The target is Prefoldin subunit 6 from Dikarya: MTALQAKLQAASSEYSKLQLEMSTIVEARQRLDAQHSENELVNAEFTKLTSENTVYKQIGPVLVKQEQDDAKKDVKSRLEFIASEIKRVEAQLQDVQARSDKKKQEVRRVLPVP

The starting binder is a nanobody, numbered sequentially along its chain: QVQLVESGGGLVQAGASLRLSCAASGSTSGAIVIGEGWYRQAPGKQRELVAAIEPSTGKTNYADSVKGRFTISRDRAKNMVYLQMNSLKPEDTAVYYCNFESGIGRYVIESWGQGTQVTVSS

Folding the sequences together gives this model.
Amino acid sequence: MTALQAKLQAASSEYSKLQLEMSTIVEARQRLDAQHSENELVNAEFTKLTSENTVYKQIGPVLVKQEQDDAKKDVKSRLEFIASEIKRVEAQLQDVQARSDKKKQEVRRVLPVP
Amino acid sequence: QVQLVESGGGLVQAGASLRLSCAASGSTSGAIVIGEGWYRQAPGKQRELVAAIEPSTGKTNYADSVKGRFTISRDRAKNMVYLQMNSLKPEDTAVYYCNFESGIGRYVIESWGQGTQVTVSS
């Protein structure tokens, strides 16, 4: 009884910790999705640039004039970086889900069948 | 991409009034207009700011030479910017250009119209 109660408490505590970690990873994924969507809009807008347009980049409190081709390259590089970060975070989420499922099975083995 | 077309220029006598219009058309992918203004360029001179308006606050700025005589305004529903020019002087003779500044992400895109001629005879 006391040993069984200690095992149940340890498994439940670790399961709860994994749920919190999963929530943190989901929030990180959501922020990366928003950044990706924002930069996709910038990329789409840049395909419509003409010689009647001048592009500036905001760096802190100042605007710095950018060549249109350099600005286009900058946005595409940012999209590639964000996409790779999304893949990394997805792998983290899969790992935490797998660890959570394993811990859930450990709790089930400890609990008596009603 | 926003396209700008100015209209309302012409030849008038000193003391007359004119209203310039700037029609903004075209699509955006998420750019937000952060500045709208009128510039002018007389022959042999540099292009100069005449009037500007900040859409988010409604704050306006005017060149000293036009304060009290010119008024910039906007119609958000029609995507129009206006310059009411009263008490016109020969010194106001210039090509007037509409200018938009749009923000998207960490970039600002500046757009210009083709201009409309205003000529004020004495």

Every structure here is computed rather than measured, and each outcome reflects how a prediction model rates the interface.

What happens when the binder's CDR3 loop takes the swaps I104G, G105M, R106Y and V108G? I104 rests on target L41, V42 and E45, and G105 grazes target E38 and V42. R106 lies against the target's like-charged K57 and R78, and V108 against its L63. Their backbones hydrogen-bond to target Q58 and Y56, respectively.

Prediction: The mutant scores far below the starting design, which remains the parent. The model cannot place it reliably. Two new glycines may remove nonpolar contact and loosen the loop, but no single swap can be blamed.

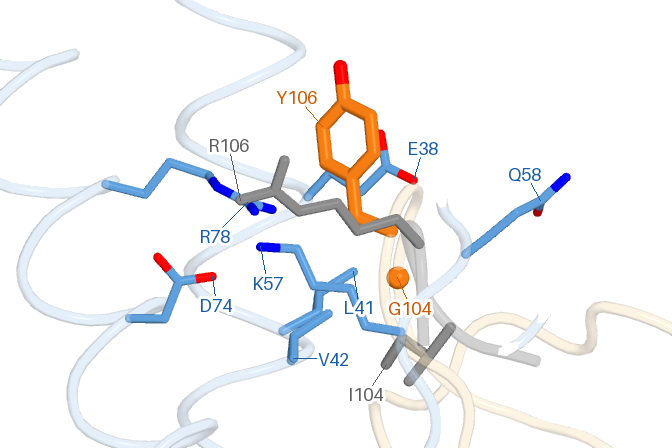
Binder R106Y and I104G near target L41, V42, K57 and R78, with old side chains gray, new ones orange and target residues blue. Each close-up shows one of several predicted models, with close polar atoms joined by dashes; some don't hold up in repeat predictions, and the text doesn't count them.

What about T28S and A31M, in CDR1? Both old residues brush target E45, and T28 also skims target K48.

Prediction: This mutant outperforms the parent in silico and replaces it. M31 lies against target E45, while binder S27 and S29 lose hydrogen bonds. Methionine's longer reach may outweigh those losses, though S28 could also contribute.

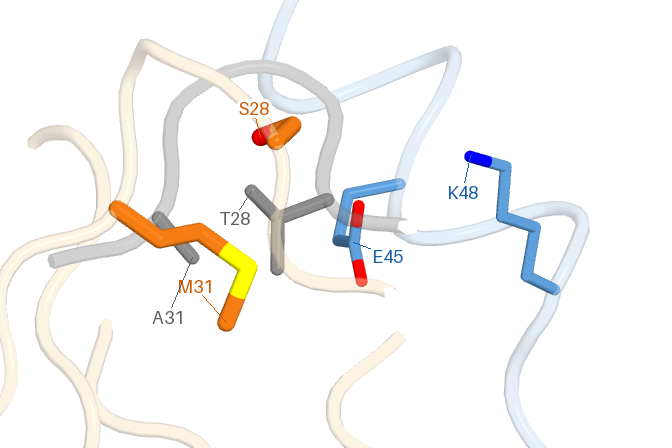
Binder T28S and A31M beside target E45 and K48.

How do S29M, I104T, R106H and I109D fare together? S29 grazes target L41, I104 sits on the same helix, R106 meets target K57 and R78, and I109 nestles against target F46, L49 and N53.

Prediction: Computed affinity decreases sharply, and no dependable binding arrangement emerges. Putting polar threonine and charged aspartate against largely nonpolar surfaces is a plausible cause.

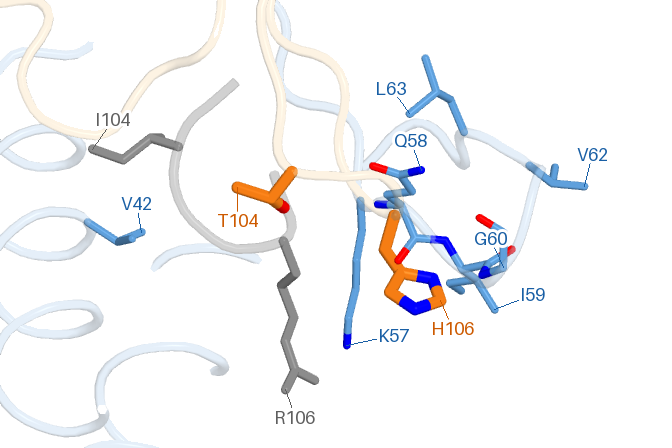
Binder R106H and I104T, laid onto the parent's pose, near target V42, K57 and Q58.

What follows from R106Q, Y107M, V108Y and I109V? R106 and V108 pair with the target's strand, and I109 touches its F46, L49 and N53. Y107 fits among target V42, F46, V55, K57 and V75 and hydrogen-bonds to D74.

Prediction: The mutant scores far below the parent, with a placement too uncertain to read. Losing the ring at 107 may leave a hydrophobic hollow poorly filled, although the other swaps could matter as much.

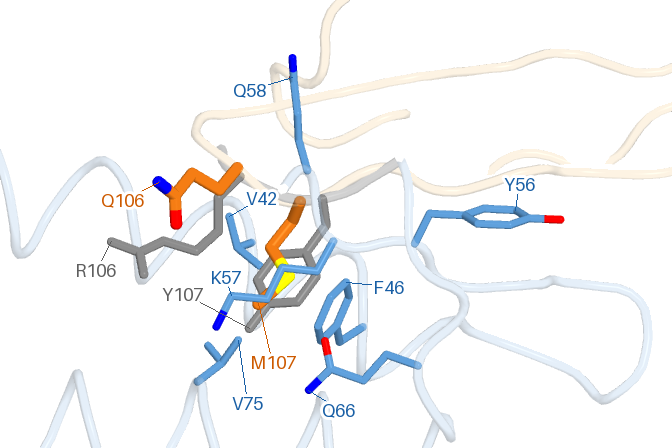
Binder Y107M and R106Q near target V42, F46, K57 and V75.

Where do S29E, E36M, P55T and Y107W lead? S29 skims target L41, binder E36 and P55 make no lasting target contact, and Y107 occupies the hollow around target F46.

Prediction: Modelled affinity increases, and all four swaps enter the parent. E29 leans on target L41. W107 keeps tyrosine's neighbors and reaches target Q66 and A71, touching D74 without the hydrogen bond. Broader packing might help, but this mutant cannot show which swap matters.

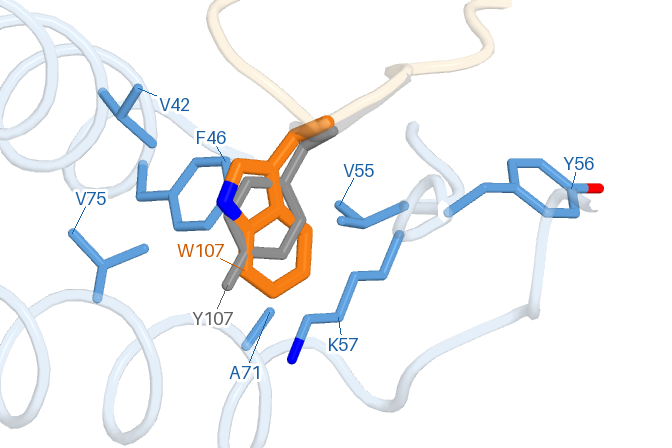
Binder Y107W among target V42, F46, V55, A71 and V75.

What do E29P and R106G do? E29 touches target L41. R106, still beside target K57 and R78, now also forms a salt bridge with target D74.

Prediction: The mutant scores about level with the parent, which stays. P29 only brushes target L41, and G106 keeps just the backbone bond to target Q58. Either the lost contacts matter little or the swaps offset each other.

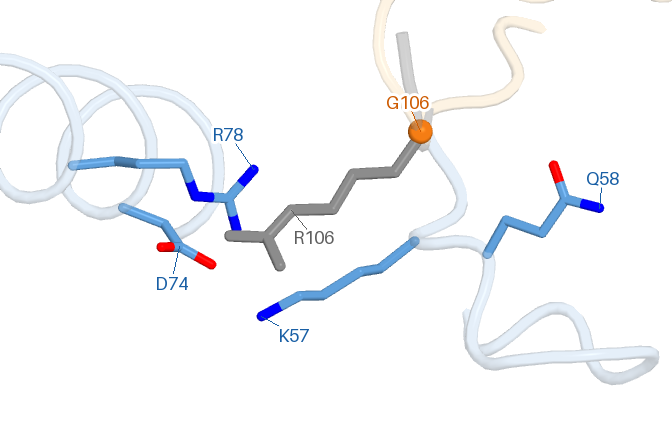
Binder R106G near target K57, Q58, D74 and R78.

And R106G alone, removing the side chain that meets target K57, D74 and R78?

Prediction: Computed affinity is essentially unchanged, and the parent is kept. The backbone bond to target Q58 survives. Relief from like-charge repulsion may balance the lost packing and salt bridge.

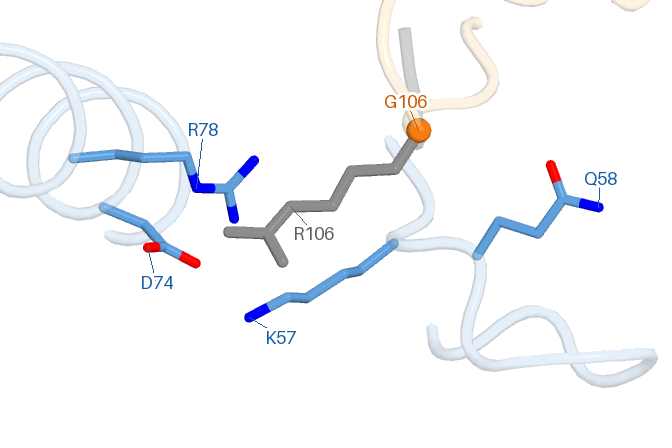
The single binder swap R106G, with target K57, Q58, D74 and R78.

What if R106D reverses the charge next to target K57, D74 and R78?

Prediction: This mutant roughly ties the parent and is not adopted. Aspartate forms no salt bridge with the target's positive residues, retaining only the bond to Q58. The backbone seems to matter more here than the side chain.

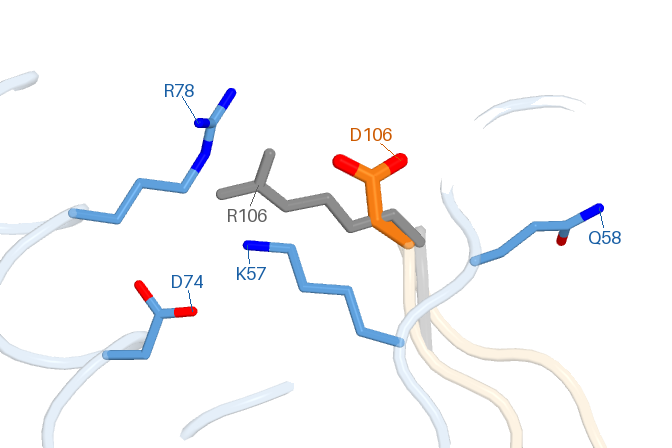
Binder R106D beside target K57, Q58, D74 and R78.

How does the parent respond to S28T and I104T? S28 currently hydrogen-bonds to target E45, and I104 covers target L41, V42 and E45.

Prediction: The mutant underperforms in silico by a wide margin. T28 loses steady contact, and T104 merely skims target E38 and V42. Binder G105 gains a backbone bond to target E38, but E29's packing and R106's salt bridge disappear. Threonine is probably too small and polar at 104, though the loss at 28 may share the blame.

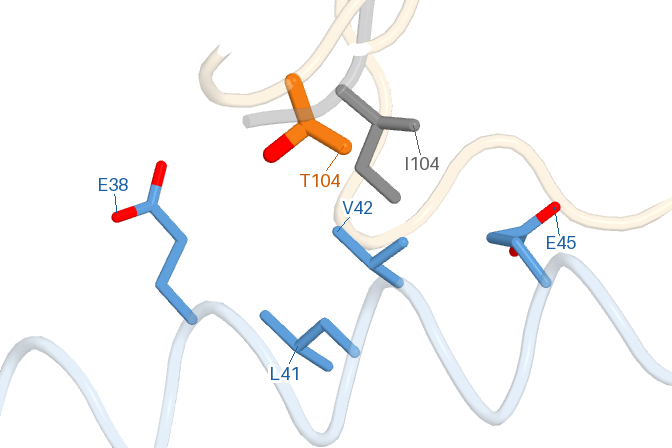
Binder I104T facing target E38, L41, V42 and E45.

What comes of S28H and V108F? S28 bonds to target E45, while V108 touches target L63 and pairs with the backbone of Y56.

Prediction: The mutant scores below the parent. F108 keeps valine's contacts and adds target Q58, but H28 finds no steady partner and binder E29 leaves target L41. The added contact may not repay what CDR1 loses.

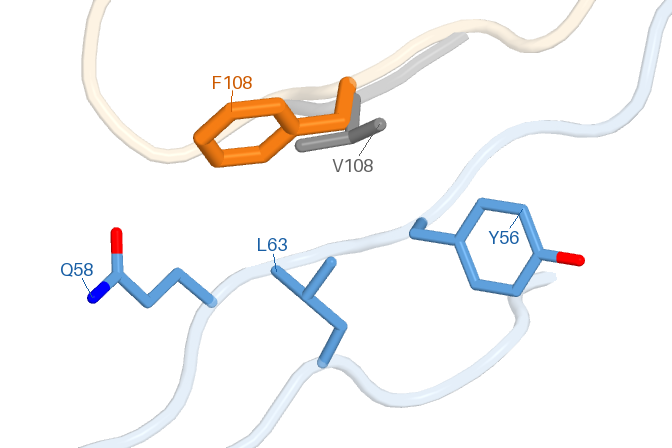
Binder V108F beside target Y56, Q58 and L63.

What does W107Y do by itself? The tryptophan spans the target's hollow, from V42 and F46 to Q66 and A71.

Prediction: Expected affinity holds about steady, and the parent keeps W107. Tyrosine covers less but restores the hydrogen bond to target D74, while binder R106 loses its salt bridge. Either ring appears to serve, so tryptophan cannot simply be credited with the earlier gain.

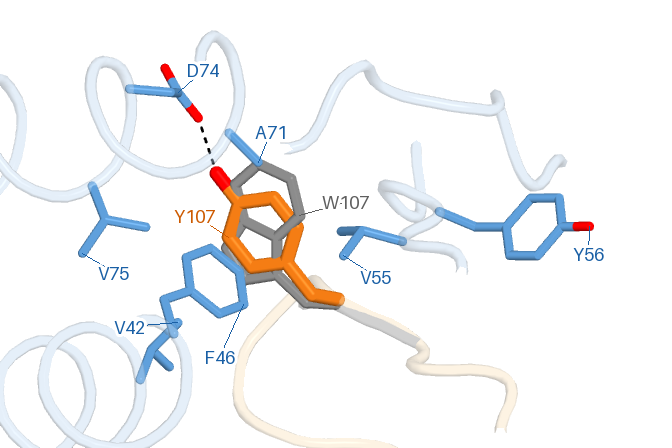
Binder W107Y among target V42, F46, D74 and V75.

How about I104M with R106Y? I104 lies on target L41, V42 and E45, and R106 among target K57, D74 and R78.

Prediction: Modelled affinity decreases. M104 trades target E45 for E38, and Y106 touches target K57 and R78 without the salt bridge. Binder E29 and W107 lose target L41 and Q66, respectively. Since 106 tolerates other swaps, a poorer fit of flexible methionine is the likelier cause.

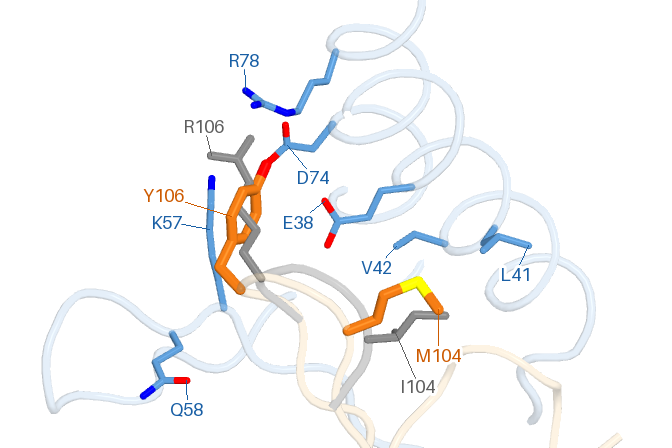
Binder R106Y and I104M near target E38, L41, V42, K57 and R78.

What should we expect from E101L, at a CDR3 position with no stable target contact?

Prediction: The mutant scores above the parent and takes its place. L101 has no steady target partner either, and binder R106 loses its salt bridge, so the contacts do not explain the gain.

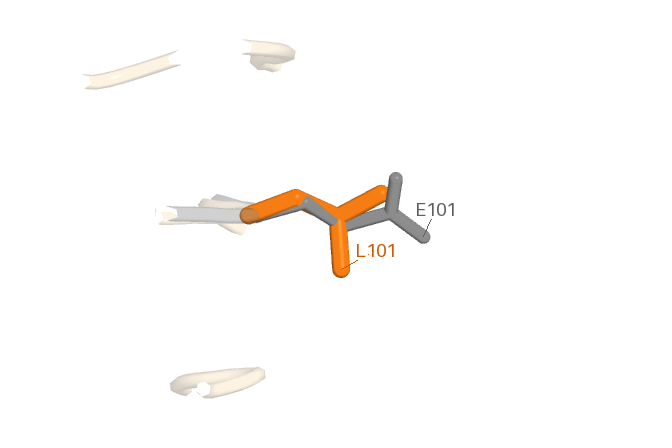
Binder E101L, with no target residue close enough to draw.

What is the effect of M31N and I104F? M31 rests on target E45, which I104 touches along with target L41 and V42.

Prediction: Computed affinity decreases steeply. N31 loses steady contact, and F104 retains only target E45. The ring may be the wrong shape for this patch despite being hydrophobic, though shortening residue 31 could also cost.

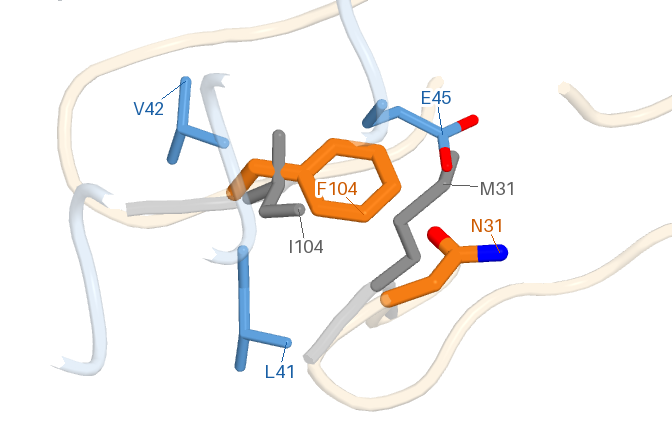
Binder I104F and M31N by target L41, V42 and E45.

Where do I104V, R106D, I109M and S111A land? I104 meets the target's helix, R106 its K57 and R78, and I109 its F46, L49 and N53. S111 hydrogen-bonds to target N53.

Prediction: The mutant scores far below the parent. V104 touches target E38 and V42 but loses L41 and E45, and M109 keeps only target F46. A111 and binder E110 lack the former bonds to target N53, and E29 leaves target L41. Several modest losses probably add up.

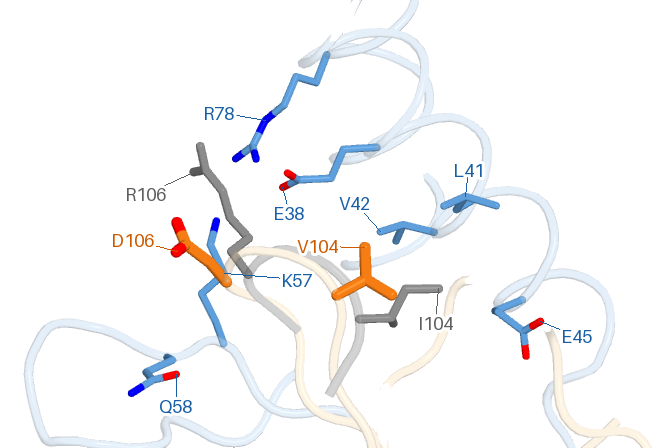
Binder R106D and I104V near target E38, V42, K57 and Q58.

What about M31L with W107Y? M31 lies against target E45, and W107 fills the hollow by target F46 and V75.

Prediction: The mutant about matches the parent in silico and is not carried forward. L31 still contacts target E45 and Y107 bonds to target D74, while binder E110 loses its backbone bond to target N53. Both swaps seem to preserve the useful chemistry.

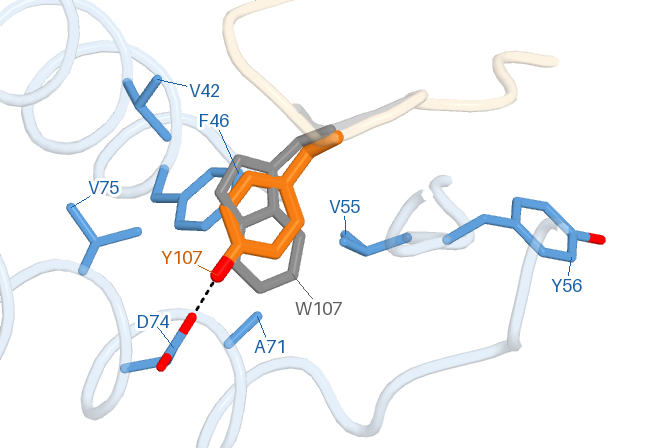
Binder W107Y surrounded by target F46, V55, D74 and V75.

How do G105Y and R106G fare? G105 only grazes target E38 and V42, while R106 presses against target K57 and R78.

Prediction: The mutant outperforms the parent in silico and succeeds it. Y105 lies across target E38, L41 and V42, G106 keeps the bond to target Q58, and binder V108 gains packing against target Y56. Because R106G alone is neutral in an earlier parent, the new ring probably supplies the gain, perhaps helped by a flexible neighbor.

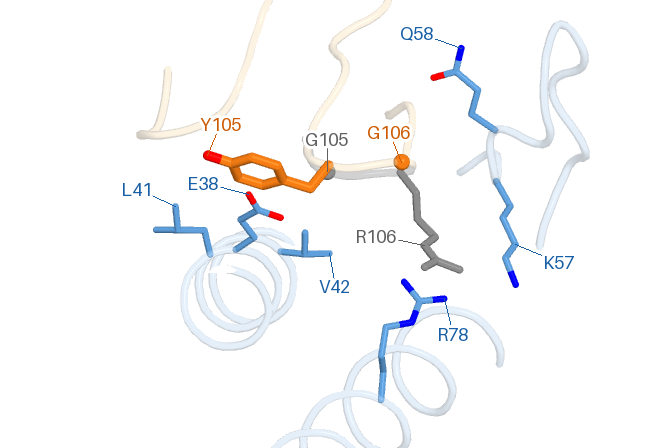
Binder R106G and G105Y near target E38, L41, V42, K57 and Q58.

This mutant is the best overall, scoring far above the start with a confidently predicted interface. It carries T28S, S29E, A31M, E36M, P55T, E101L, G105Y, R106G and Y107W: QVQLVESGGGLVQAGASLRLSCAASGSSEGMIVIGMGWYRQAPGKQRELVAAIETSTGKTNYADSVKGRFTISRDRAKNMVYLQMNSLKPEDTAVYYCNFLSGIYGWVIESWGQGTQVTVSS

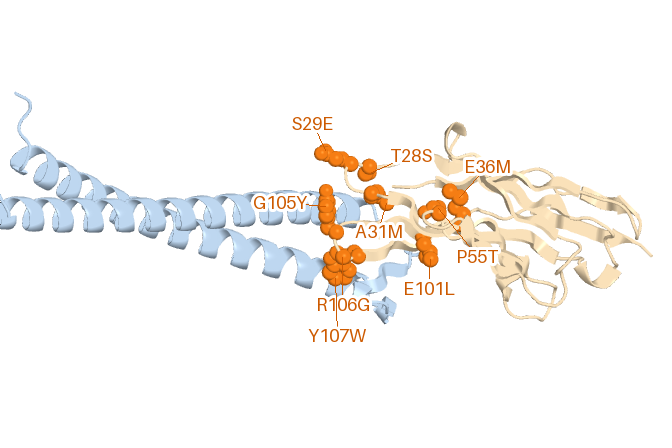
The whole final complex, with the target pale blue, the binder pale orange and side chains that differ from the start as orange spheres.

What, then, does this target want? The predictions favor a CDR3 whose backbone at 106, 108 and 110 pairs with target Q58, Y56 and T54. Around that pairing, they favor isoleucine at 104 and tyrosine at 105 over target L41 and V42, tryptophan or tyrosine at 107 in the hollow, and isoleucine at 109 against target F46 and L49. Serines at 28 and 111 supply hydrogen bonds to target E45 and N53, and methionine or leucine at 31 adds packing.

Binder position 106 accepts arginine, glycine or aspartate. The predictions argue against replacing I104, V108 or I109, or removing the ring at 107: every such mutant scores below its parent, although each also carries other swaps.